A nanobody against a bacterial peptidyl-prolyl cis-trans isomerase

The starting design is a nanobody that lays its CDR3 loop into a largely aromatic pocket of a bacterial peptidyl-prolyl cis-trans isomerase, while CDR2 meets the polar rim.

Target: MKYTVLKEGIGTDIKAGDQASVHYIGWLKDNGNLFDSSRQRGNPFVFPVGAGRVIRGWDIGVDMMKVGGHWIFILPPELAYGQRGAGGDIPPGATLVFDVEVLGIQ

Starting nanobody: QVQLVESGGGLVQPGGSLRLSCAASGFTISDRTMGWYRQAPGKQRELVARFKYGISTNYADSVKGRFTISGDNAKNTVYLQMNSLKPEDTAVYYCNAAPIPPVIYDDDNNYWGQGTQVTVSS

Numbering runs sequentially along each chain, not by an antibody scheme. CDR3 contacts the target from I100 through Y105, and in CDR2, R50 and K52 pair with target D89. All structures and effects on binding here are computational judgments of a predicted interface, not measurements. Every mutation is in the nanobody, and each variant is compared with the current lead, initially the starting design.

1. Q: What does V103P do in CDR3? A: It is predicted to impair binding severely. V103 rests on target F45 and hydrogen-bonds through its backbone to target Y81, whereas the variant has no reliable placement. Another proline directly after P101 and P102 may restrict the loop too much.

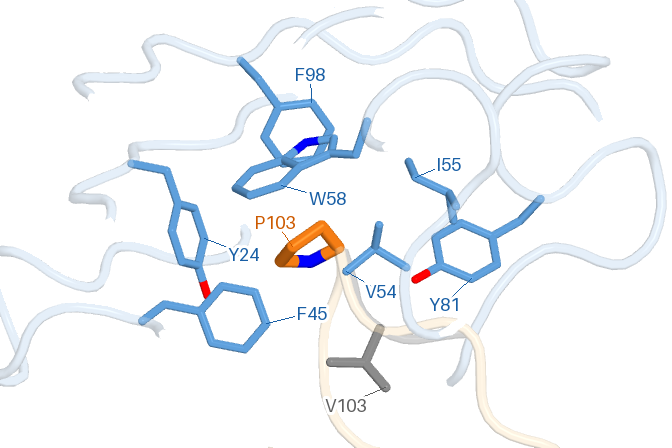
V103P near target F45, V54 and Y81, with the old side chain gray, the new one orange and target residues blue. In every panel, a dashed line is a polar contact in that particular model; the discussion ignores those that don't recur across predictions.

2. Q: How does I100H+P102F fare in CDR3? A: A large loss of binding is predicted. I100 leans on target D36 and R41, while P102 nestles among target Y24, F45, V54, I55, W58 and F98. The variant's position is uncertain; phenylalanine may overfill that pocket, though the histidine could also contribute.

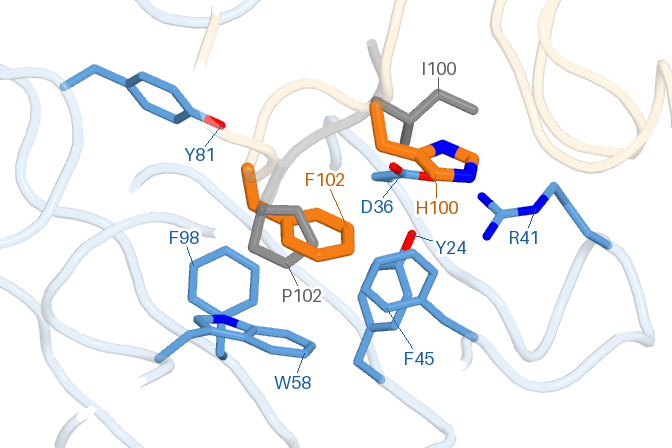
I100H+P102F with target Y24, D36, R41, F45 and W58.

3. Q: What about Y53R in CDR2? A: Predicted binding is essentially unchanged. The tyrosine only grazes target R41, and the arginine hydrogen-bonds to that residue's backbone. Nanobody K52 also gains a salt bridge to target D36. Such rim contacts may add little because water competes for them.

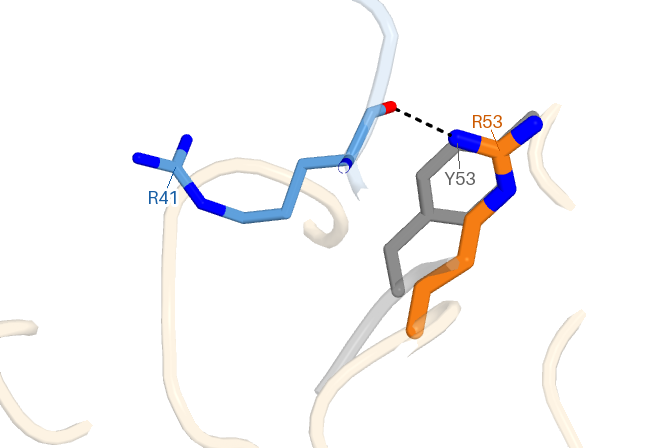
Y53R beside target R41.

4. Q: Does S30N in CDR1 matter? A: It leaves predicted binding about where it was. A glancing contact with target R41 becomes a backbone hydrogen bond, while nanobody I55 stops resting on that arginine. The gain and loss may offset each other.

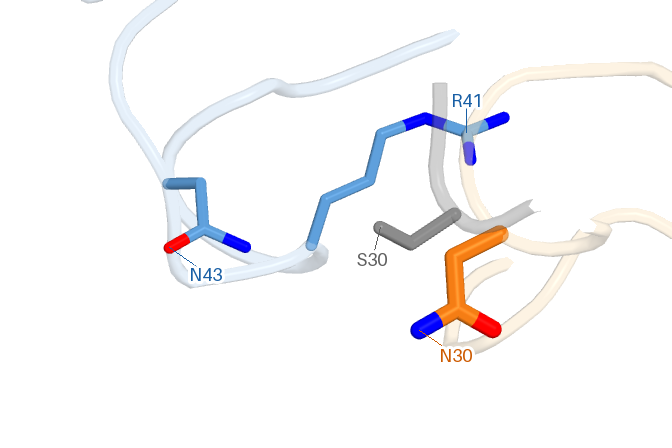
S30N with target R41 and N43.

5. Q: What follows from P102V+I104D in CDR3? A: The pair is predicted to impair binding greatly, and no dependable pose emerges. In the lead, P102 forms backbone hydrogen bonds with target I55 and Y81, and I104 lies against target R53 and V54. Opening the proline ring and placing a charge beside a hydrophobic patch could each be costly.

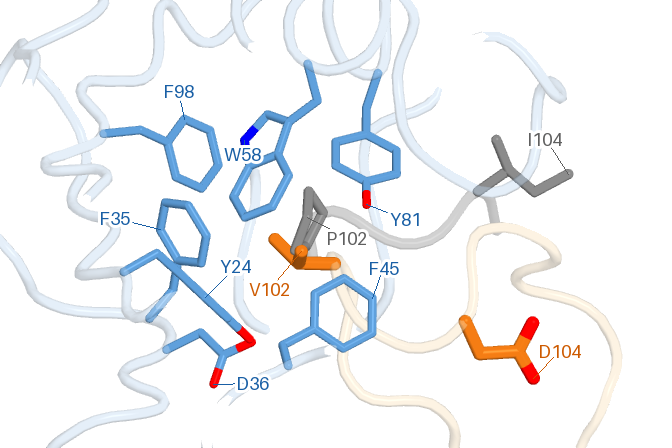
P102V+I104D with target Y24, F45, W58 and Y81.

6. Q: And I55Y+P102V, spanning CDR2 and CDR3? A: Predicted binding falls sharply. Nanobody I55 normally covers target S37, Q40 and R41, but this variant cannot be placed with confidence. Sharing P102V with the previous variant casts suspicion on the valine without clearing the bulkier tyrosine.

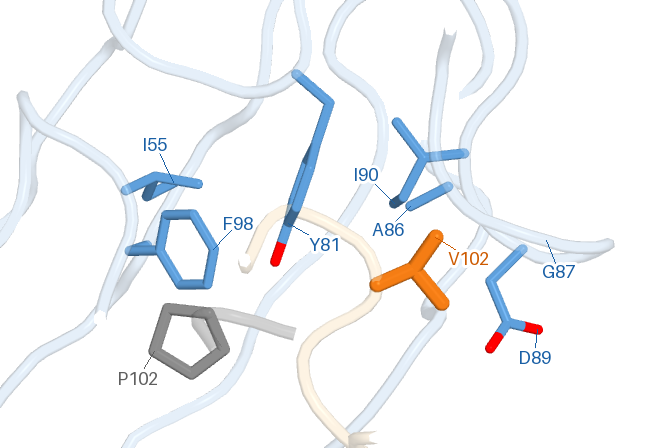
P102V in the variant overlaid on the lead's pose, near target I55, Y81 and F98.

7. Q: What happens with P101N in CDR3? A: This mutation is predicted to impair binding heavily. P101 sits against target F35, Y81 and I90, its backbone hydrogen-bonded to target Y24. Asparagine yields no trustworthy pose, plausibly because its polar amide suits these nonpolar surfaces poorly.

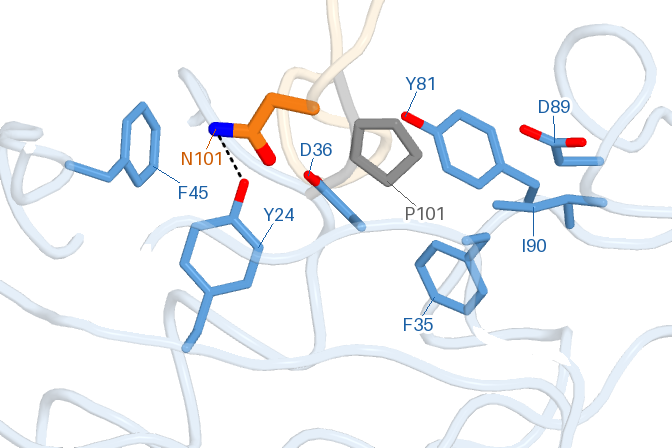
P101N with target Y24, F35, Y81 and I90.

8. Q: Where does P102I+V103I leave CDR3? A: The prediction is for much weaker binding, with no settled pose. Both new residues are hydrophobic, so that property alone seems insufficient around target F45 and W58. Isoleucine lacks proline's compact ring, although the extra carbon at 103 is not tested separately.

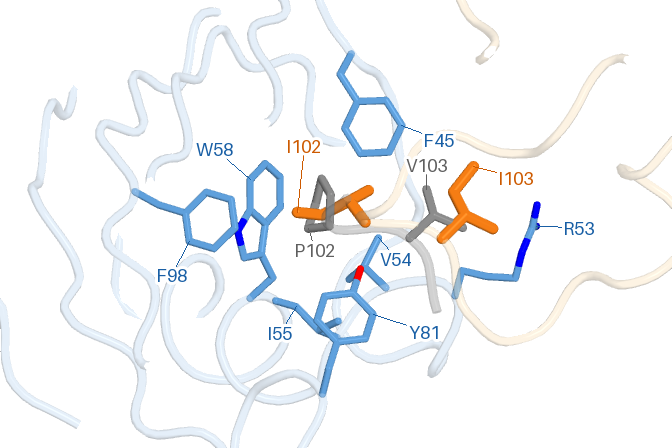
P102I+V103I with target F45, V54, W58 and Y81.

9. Q: What is the effect of Y53V+P102M, in CDR2 and CDR3? A: Together they are predicted to impair binding substantially, leaving the placement unresolved. Y53 has little contact to lose, which makes the pocket residue the likelier cause. Flexible methionine may not hold the backbone shape that proline supplies.

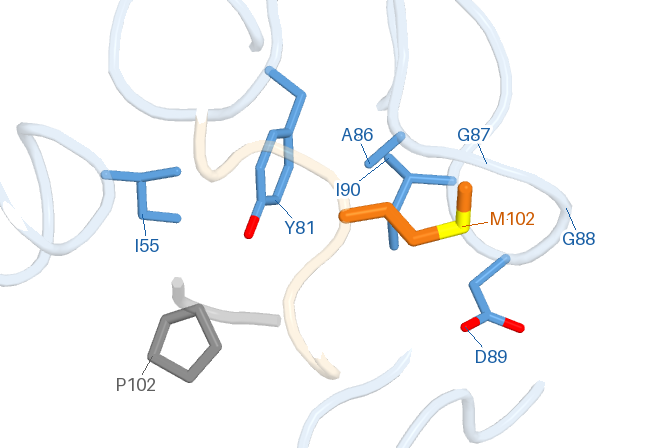
P102M in the variant overlaid on the lead's pose, near target I55, Y81 and I90.

10. Q: How does I104V compare in CDR3? A: No appreciable change in binding is predicted. Valine keeps both the backbone-to-backbone hydrogen bond with target R53 and the packing against target R53 and V54. Isoleucine's additional carbon appears dispensable.

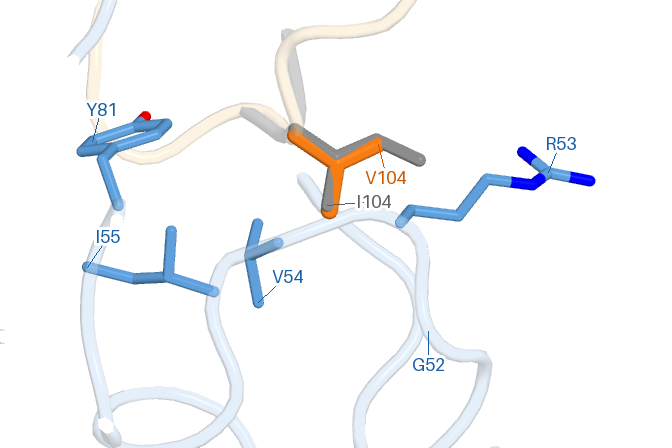
I104V with target R53 and V54.

11. Q: What does Y105S do further along CDR3? A: It is predicted to impair binding. The tyrosine lies across target Y81, A86 and G87, whereas serine merely brushes target Y81 and R84. Nanobody R50 also loses its salt bridge to target D89. A broad ring probably covers this loop as a small hydroxyl side chain cannot.

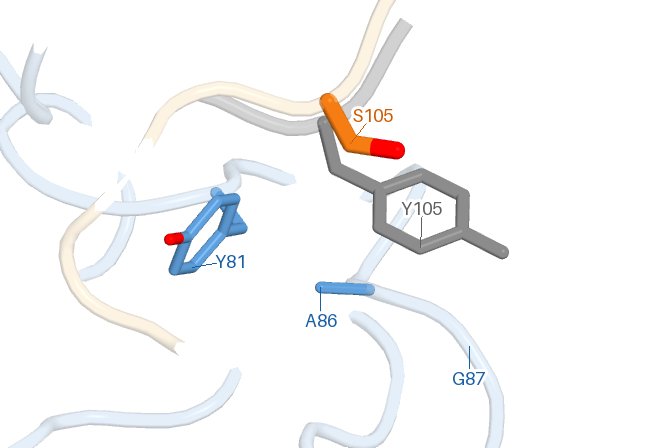
Y105S with target Y81, A86 and G87.

12. Q: How about Y53H+P102L, in CDR2 and CDR3? A: Binding is predicted to be far poorer, and the pose is again unreliable. Every variant lacking P102 has fared this way, whatever the accompanying mutation. That suggests the aromatic pocket favors proline's shape, though position 102 is never changed alone.

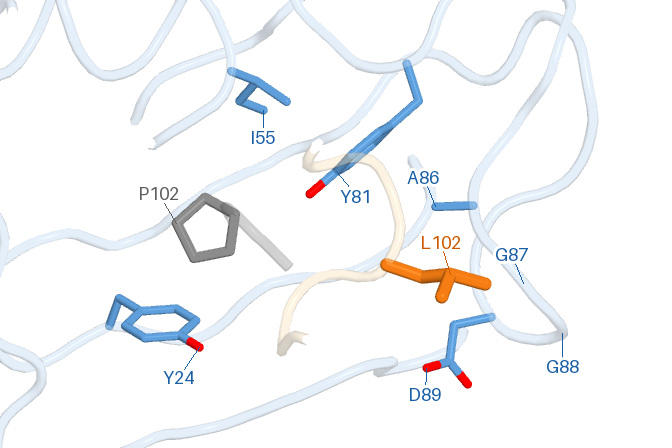
P102L in the variant overlaid on the lead's pose, near target Y24, I55 and Y81.

13. Q: What comes of K52I in CDR2? A: It is predicted to impair binding drastically. The lysine hydrogen-bonds to the backbone of target F35 and forms a salt bridge with target D89. Isoleucine's side chain can do neither, which may explain why no convincing pose is found.

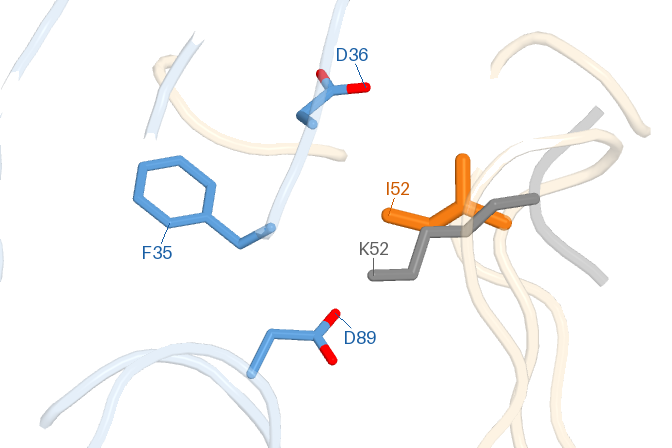
K52I with target F35, D36 and D89.

14. Q: What does P101V do in CDR3? A: It is predicted to improve binding, and becomes the current lead. Valine keeps the backbone bond to target Y24 and the contacts with target F35, Y81 and I90, and also reaches target F98. Nanobody S30 gains a backbone hydrogen bond to target R41, and I100 now meets target F45. Set beside P101N, this suggests that nonpolar character matters more here than the ring.

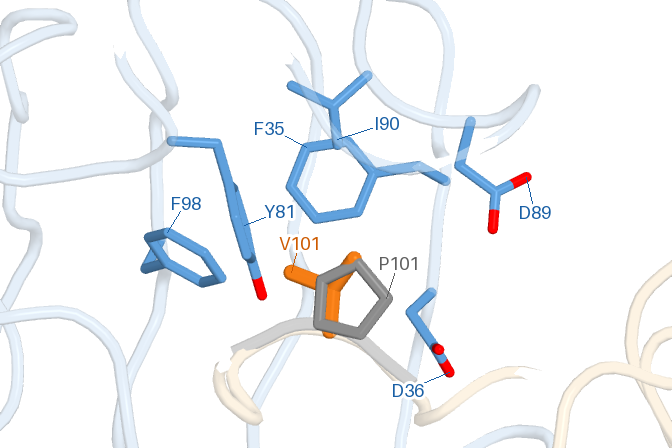
P101V with target F35, Y81, I90 and F98.

15. Q: How does V101P+V103W fare in CDR3? A: The pair is predicted to improve binding, and is carried forward as the lead. The restored proline gives up target F98. Tryptophan retains the contact with target F45 and the backbone bond to target Y81, while spreading onto target F47, P48, R53 and V54. Nanobody R32 gains a backbone hydrogen bond to target R41. Only V103W now separates this design from the start, so it accounts for the gain over that design, probably through broader packing.

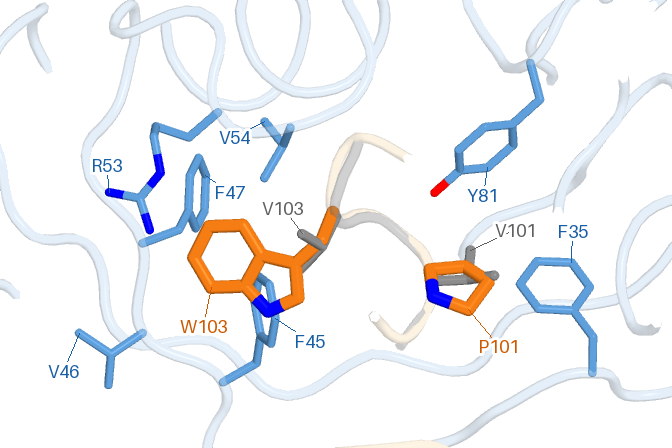
V101P+V103W with target F35, F45, F47, R53 and V54.

16. Q: What about K52L in CDR2? A: A steep drop in binding is predicted. Leucine touches target D36 but loses lysine's bonds to target F35 and D89. Nanobody R32 and I100 also let go of target R41, and nanobody I55 of target D36. As with K52I, a hydrocarbon seems a poor substitute for a positive charge beside these acidic residues.

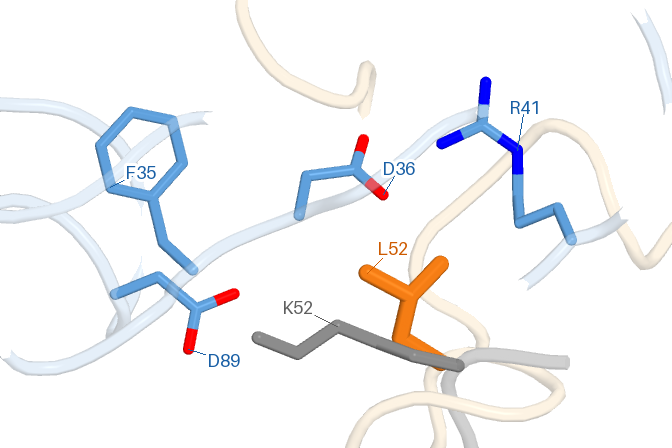
K52L with target F35, D36, R41 and D89.

17. Q: What results from S30N+I104S, in CDR1 and CDR3? A: This variant is predicted to impair binding. N30 preserves the backbone bond to target R41. S104 hydrogen-bonds to the backbone of target G52, R53 and V54 but gives up isoleucine's packing. Nanobody P102 loses target V54, and R32 its bond to target R41. Since S30N was neutral in the starting design, lost hydrophobic contact at 104 is the likelier cause, though unproven.

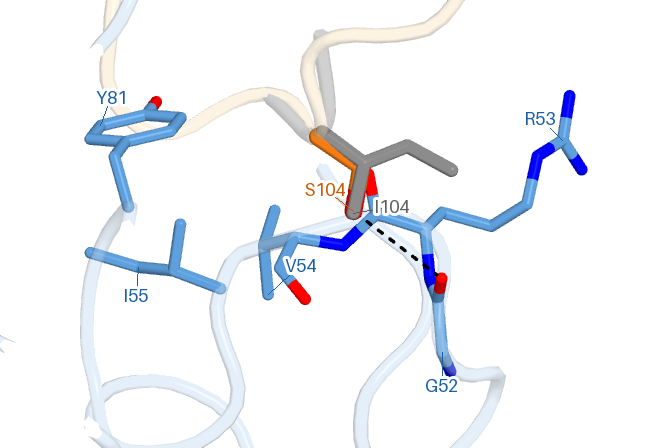
I104S with target G52, R53 and V54.

The best design overall is variant 15, the starting nanobody with V103W, and its interface is confidently predicted.

Final nanobody: QVQLVESGGGLVQPGGSLRLSCAASGFTISDRTMGWYRQAPGKQRELVARFKYGISTNYADSVKGRFTISGDNAKNTVYLQMNSLKPEDTAVYYCNAAPIPPWIYDDDNNYWGQGTQVTVSS

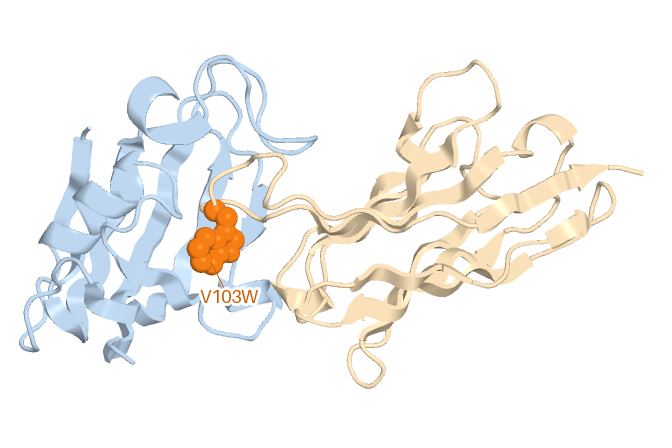
The final complex, with the target pale blue, the nanobody pale orange and the side chain that differs from the start as orange spheres.

For this target, the predictions favor a hydrophobic CDR3 whose backbone hydrogen-bonds to target Y24, R53, I55 and Y81. On the nanobody, they favor proline at 102 in the aromatic pocket, proline or valine at 101, and tryptophan at 103 to cover target F45 through P48. Position 104 suits isoleucine or valine, tyrosine at 105 covers the target's A86 and G87, and lysine at 52 pairs with target D89. Rim positions 30 and 53 appear more tolerant.

The predictions argue against asparagine at 101, proline at 103, serine at 105 and aliphatic replacements for K52. On the less direct evidence of paired mutations, they also disfavor replacing P102 or making 104 polar.